Researcher: The target is a hemagglutinin from Enterobacterales, possibly a single domain of it, and the binder is a nanobody.

Target sequence: MDPLGLSFIDIIGDAAQTTGKKYQGAEIYKITSKVKIGDATFKNGDYFYLDNLHKDHYETFSALDKSKGVFNLDGSYNERKSGKAAKRKGPGC

Starting nanobody: QVQLQESGGGLVQPGGSLRLSCAASGFISSLKLVGWFRQAPGKEREFVAASFSKSGRTNYADSVKGRFTISTDNAKNTVYLQMNSLNSGDTAVYYCAALTVLDYGYRRPETYDYWGQGTQVTVSS

Modelled complex:
């Protein structure tokens, strides 16, 4: 079964591949083709990982390590966590 | 452009099975997702199942999970919907649809760019 939330992983997983790199234990995935999630569009070079602390959301970033927001397992935008994430630079993948 | 054509609909008794086919032609290499939708008389078109072209991952509406199976034959550019344990609630026109850009809204019919003509499935006693 899919414990990570069907909508997010069904969509972004088909547009992404593993990088072989980890951030604080979480596998880093790189976007390899365009995908739309709500009002957000992800493109080649963007990347994401599943939060290792609570495993209840995804952190997403542009290729230039700018946050592209936090998404819940069901693919919805997490406005509160996204506001905090916008103040941080990504892990540099 | 992409063309989709469904086939395999018909009349079946409750508990019976049917397999629907969706043959794709045209720029089929551009397809990222193929979905099945259905529309019963007087109702809105609703999501049934989807198959993601690259990963082969599938997703099903709760009402059909465990009874319907989506599969693909890449050599024939055809997507199938195997429907088992059919009941009267499954009576509808079934449509296949396709997307060229992955979209979170893949469960909503208005998101899809390409549609087949539909095939009737009727479950009767």

Where is the site?

Modeller: It takes in the target's helical D10 and I11, the strand V35, K36 and I37, and loop residues P3 to L6, D14, K34, G38 and G75. Numbering runs sequentially along each chain, not by an antibody scheme. All structures and binding outcomes here are computed, not measured. The starting nanobody, our first incumbent, has no reliable pose, so its contacts are unknown.

Researcher: True or false: L102P, in the binder's CDR3, would boost affinity.

Modeller: False; predicted affinity goes down. Proline restricts the backbone, but this design has no dependable pose to interpret.

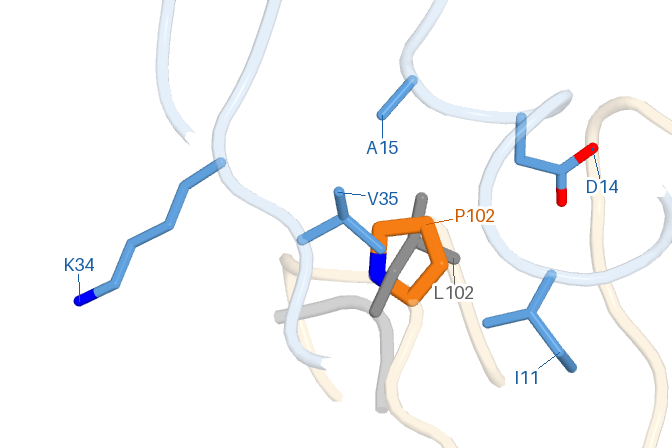
L102P near target I11, D14 and V35, with the old side chain gray, the new one orange and target residues blue. Only one of the repeated predictions is pictured each time, with dashes for its possible hydrogen bonds; the discussion ignores those that don't recur across predictions.

Researcher: Would K32H in CDR1 with R57V in CDR2 count as affinity maturation?

Modeller: No, the pair erodes predicted affinity. Both reduce positive charge, but the pose stays uncertain and their effects can't be separated.

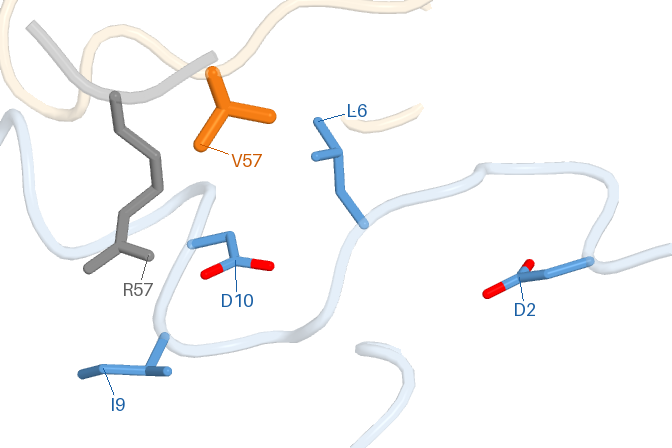
R57V with target L6, I9 and D10.

Researcher: Suppose CDR3 carried Y106T. Would the nanobody be a poorer binder?

Modeller: Yes, a poorer one by prediction. An aromatic ring gives way to a small polar group, with no trustworthy placement to show why that matters.

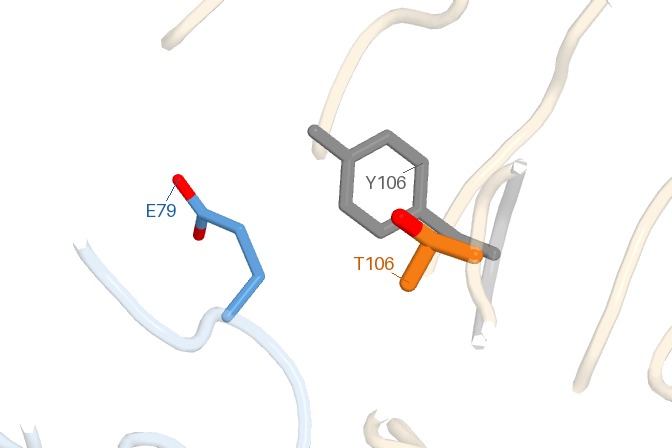
Y106T with target E79, the old binder laid onto the new pose.

Researcher: What's the binding outcome of S55R, in CDR2?

Modeller: A predicted reduction. Adding a long, positive side chain leaves the docking unresolved.

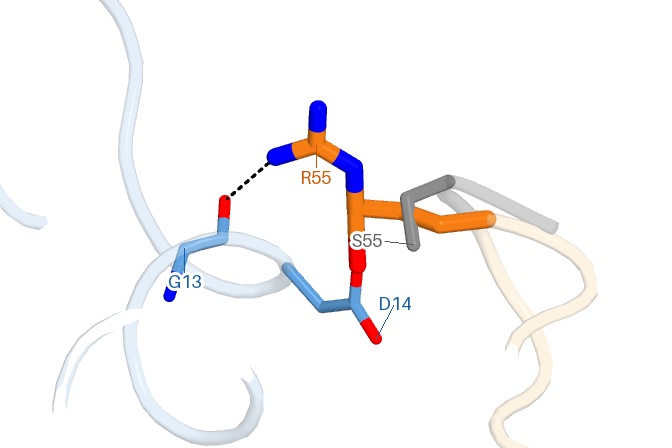
S55R with target G13 and D14.

Researcher: Does L102V weaken or strengthen binding?

Modeller: It weakens it in the model. Valine is shorter and branches nearer the backbone, but no credible contacts explain the drop.

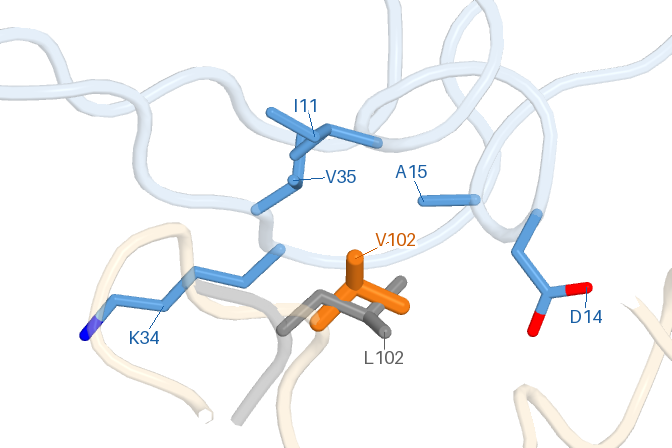
L102V with target I11, D14 and V35.

Researcher: True or false: S55K would raise affinity.

Modeller: False; computed affinity falls. Like arginine, lysine brings positive charge here without settling the pose.

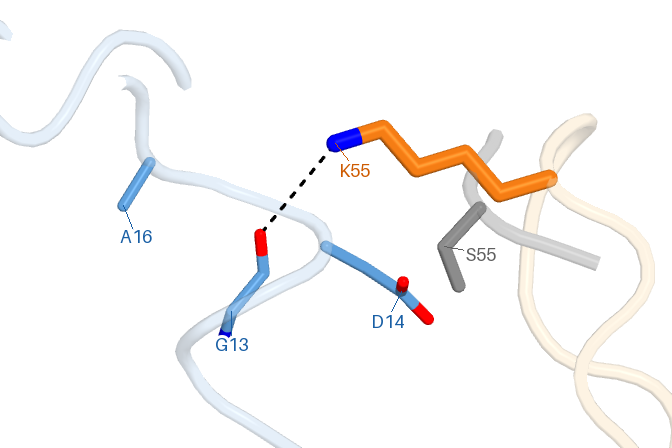
S55K with target G13, D14 and A16.

Researcher: Would K54N, next door in CDR2, mature affinity?

Modeller: No, it is expected to erode it. Replacing the charge with a short amide leaves the placement in doubt and the cause unclear. The starting sequence remains the incumbent.

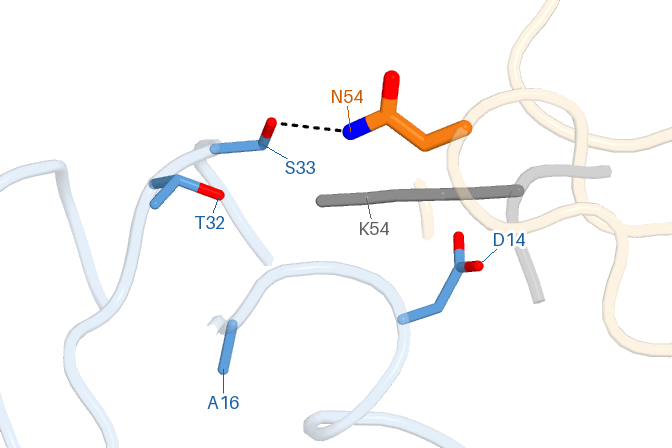
K54N with target D14, T32 and S33.

Researcher: Suppose V101I and Y104N were both present in CDR3, where neither old residue has known contacts. Would binding be poorer?

Modeller: No, it is predicted to be better, and a credible pose appears. Binder I101 lies against target K34, V35 and K36. Binder N104 touches target I11 and I37, forms a main-chain hydrogen bond with K36, and hydrogen-bonds to the backbone of G38.

CDR3 seems to be pairing with the target's strand. Isoleucine may add nonpolar cover while asparagine suits the exposed backbone, though neither mutation can be credited alone. This design becomes the incumbent.

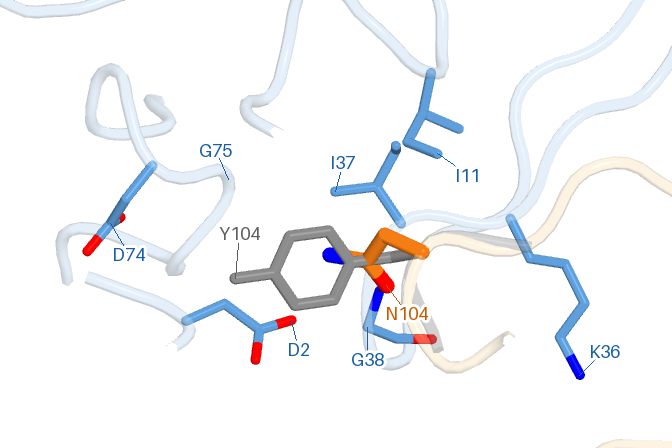
Y104N with target I11, K36, I37 and G38.

Researcher: In this incumbent, binder L102 touches target D14, A15 and V35 and shares a backbone hydrogen bond with K36. What's the outcome of L102P now?

Modeller: A predicted improvement, and it is carried forward. P102 gives up D14 and A15 but keeps V35 and the bond to K36, while binder K54 gains contact with target D14. Proline may hold the loop in a shape that fits the strand. The same mutation hurt the starting sequence, so its value apparently depends on having I101, N104 or both beside it.

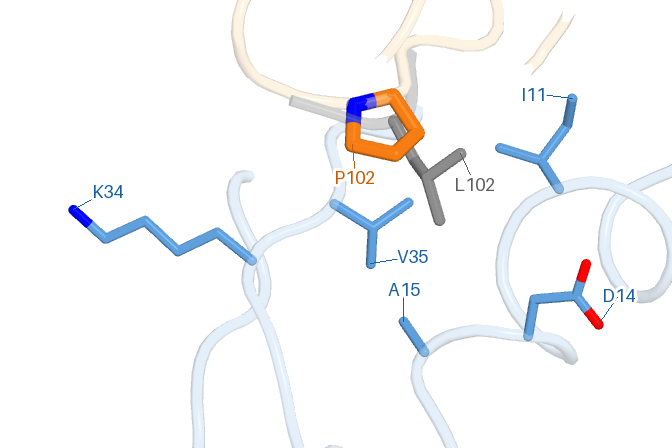
L102P with target D14, A15 and V35.

Researcher: Binder Y106 rests against target L6 and I11 and hydrogen-bonds to the backbone of L6. Does Y106R weaken or strengthen binding?

Modeller: It greatly weakens predicted binding, and the pose becomes unreliable. Arginine can donate hydrogen bonds, but its charged, flexible chain is probably a poor substitute for a ring on that nonpolar patch.

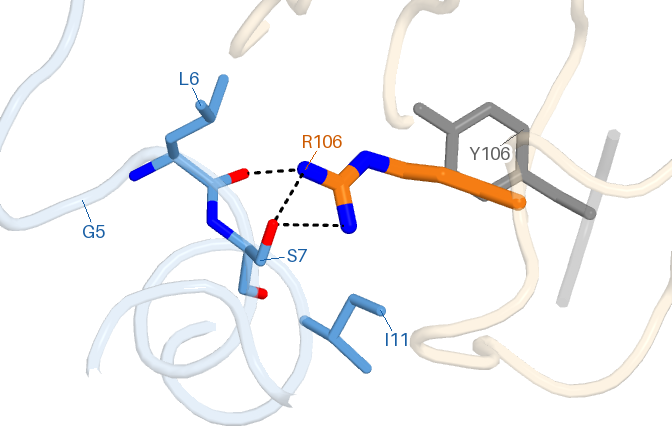
Y106R with target L6 and I11.

Researcher: Binder P102 contacts target V35 and bonds to the K36 backbone. True or false: P102W would boost affinity.

Modeller: False; modelled affinity drops sharply, and no clear docking survives. Tryptophan removes proline's restraint and may also be too bulky beside the strand.

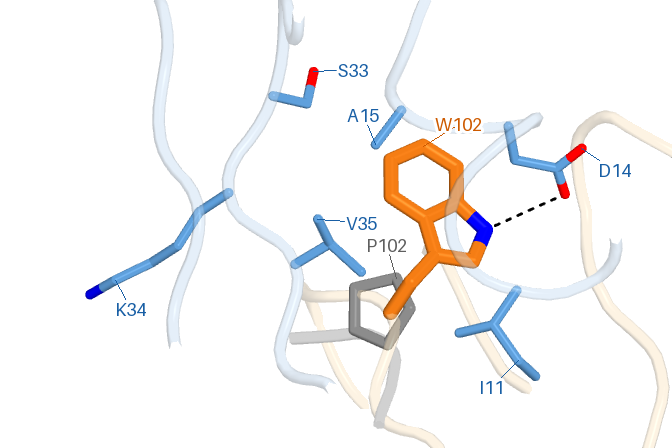
P102W with target I11, K34 and V35.

Researcher: F52, in the binder's CDR2, sits against target L6 and I11. Would F52I be an affinity-maturing change?

Modeller: Yes, predicted affinity rises by a large margin, making this the incumbent. I52 keeps L6 and I11 and adds target D10, while binder N104 gains a hydrogen bond to the backbone of target G75. Binder K54 and S55 lose their hydrogen bonds to target D14, at its backbone in K54's case. The smaller, branched side chain may let the nanobody seat better against the helix, outweighing those losses.

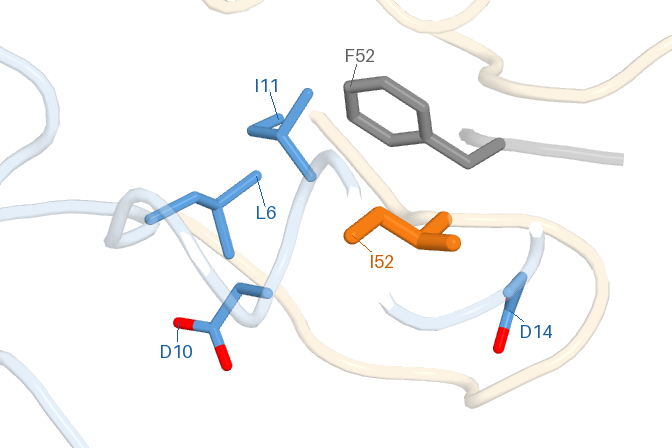
F52I with target L6, D10 and I11.

Researcher: Binder I28, in CDR1, makes no consistent contact with the target. Suppose I28T were present. Would the binder be poorer?

Modeller: Yes, poorer in the prediction. T28 has no lasting contact either, yet binder I52 loses target L6 and D10, and binder N59 loses L6. Binder K54 gains a backbone hydrogen bond to target D14. The effect looks indirect, perhaps a change in CDR1 that shifts how CDR2 sits.

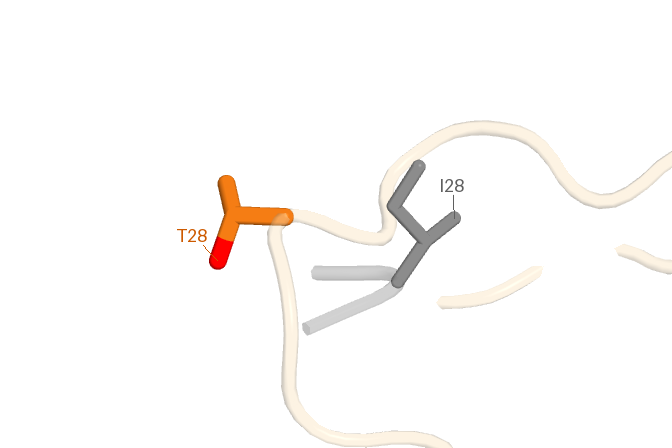
I28T, with the old binder laid onto the new pose and no target residue close enough to draw.

Researcher: The incumbent's P102 still meets target V35 and the K36 backbone. What's the outcome of P102F?

Modeller: A large predicted reduction, with no convincing pose. As with tryptophan, an aromatic ring seems unable to stand in for proline's compact, constrained shape.

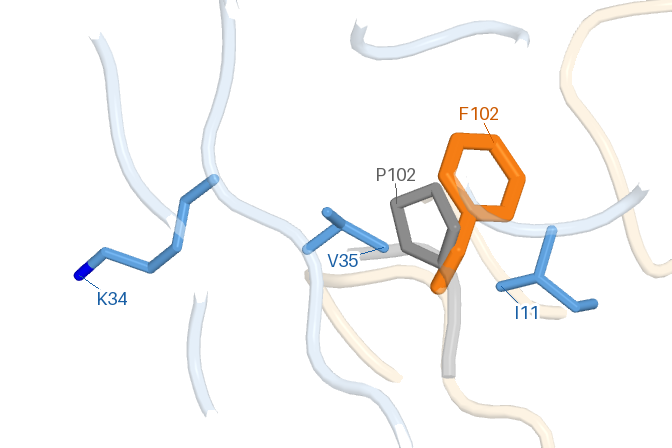
P102F with target I11, K34 and V35.

Researcher: Does P102S, replacing that same proline with something small, weaken or strengthen binding?

Modeller: It weakens it severely in the model, and the docking again dissolves. Bulk therefore can't be the whole explanation. Serine probably offers too little backbone restraint and too little nonpolar surface for target V35.

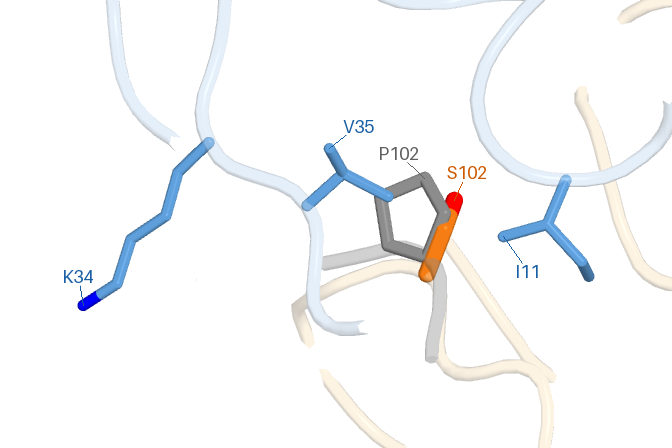
P102S with target I11, K34 and V35.

Researcher: Binder D103, in CDR3, leans on target K36. True or false: D103P would increase affinity.

Modeller: False; expected affinity falls steeply, and the pose is no longer secure. A second consecutive proline may distort the stretch where binder residues 102 and 104 bond to the target's backbone. It also removes a negative charge near K36, although no salt bridge is modelled there.

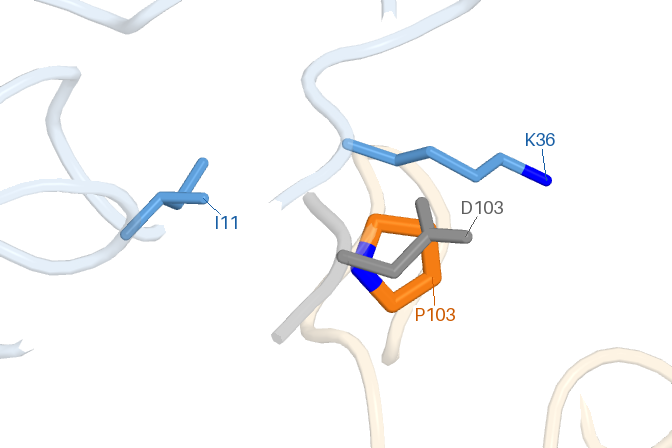
D103P with target I11 and K36.

Researcher: Binder L33, in CDR1, only grazes target I11, and R107, in CDR3, only brushes target L4. Would L33M with R107S mature affinity?

Modeller: No, together they erode predicted affinity heavily. Neither new residue holds a contact, binder I52 loses target D10 and I11, and binder N104 loses its bond to target G75. One or both original residues may support the binding loops, but the pair doesn't reveal which.

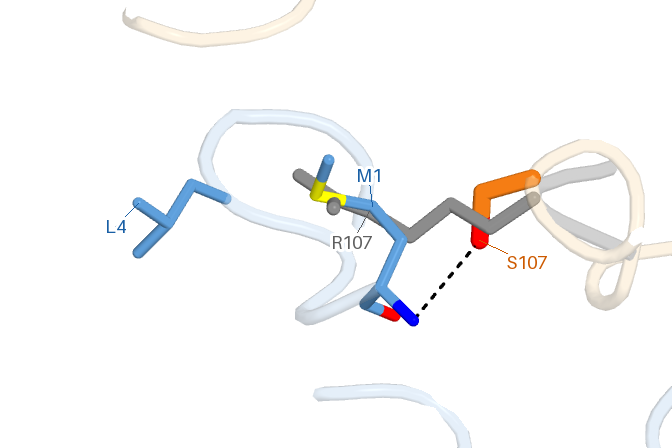
R107S with target M1 and L4.

Researcher: Which design comes out best overall?

Modeller: The one carrying F52I, V101I, L102P and Y104N. Its predicted binding is far better than the start's, and its interface is modelled with confidence.

Final nanobody: QVQLQESGGGLVQPGGSLRLSCAASGFISSLKLVGWFRQAPGKEREFVAASISKSGRTNYADSVKGRFTISTDNAKNTVYLQMNSLNSGDTAVYYCAALTIPDNGYRRPETYDYWGQGTQVTVSS

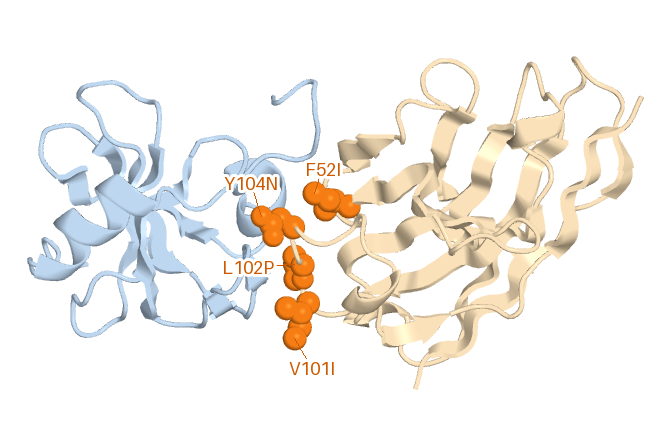
The whole final complex, target pale blue and binder pale orange, with side chains that differ from the start as orange spheres.

Researcher: What does this target want from a binder?

Modeller: The predictions favor a CDR3 that follows the target's strand and bonds to the backbone of K36. That means nonpolar I101 along target K34 to K36, rigid P102 against V35, D103 beside K36, and compact, polar N104 reaching the backbone of G38 and G75. The choices at 101 and 104 are supported only as a pair.

They also favor covering target L6 and I11 with a branched aliphatic residue at binder 52 and a tyrosine at 106, which supplies a hydrogen bond as well. Around that core, binder R57 forms a salt bridge with target D10, N59 meets G5 and L6, and K54 rests on D14. Hydrogen bonds to D14 appear expendable.

In this pose, the predictions argue against aromatics or serine at binder 102, proline at 103 and arginine at 106. They also favor keeping I28 and the L33 and R107 pair, since residues that scarcely meet the target may still position those that do.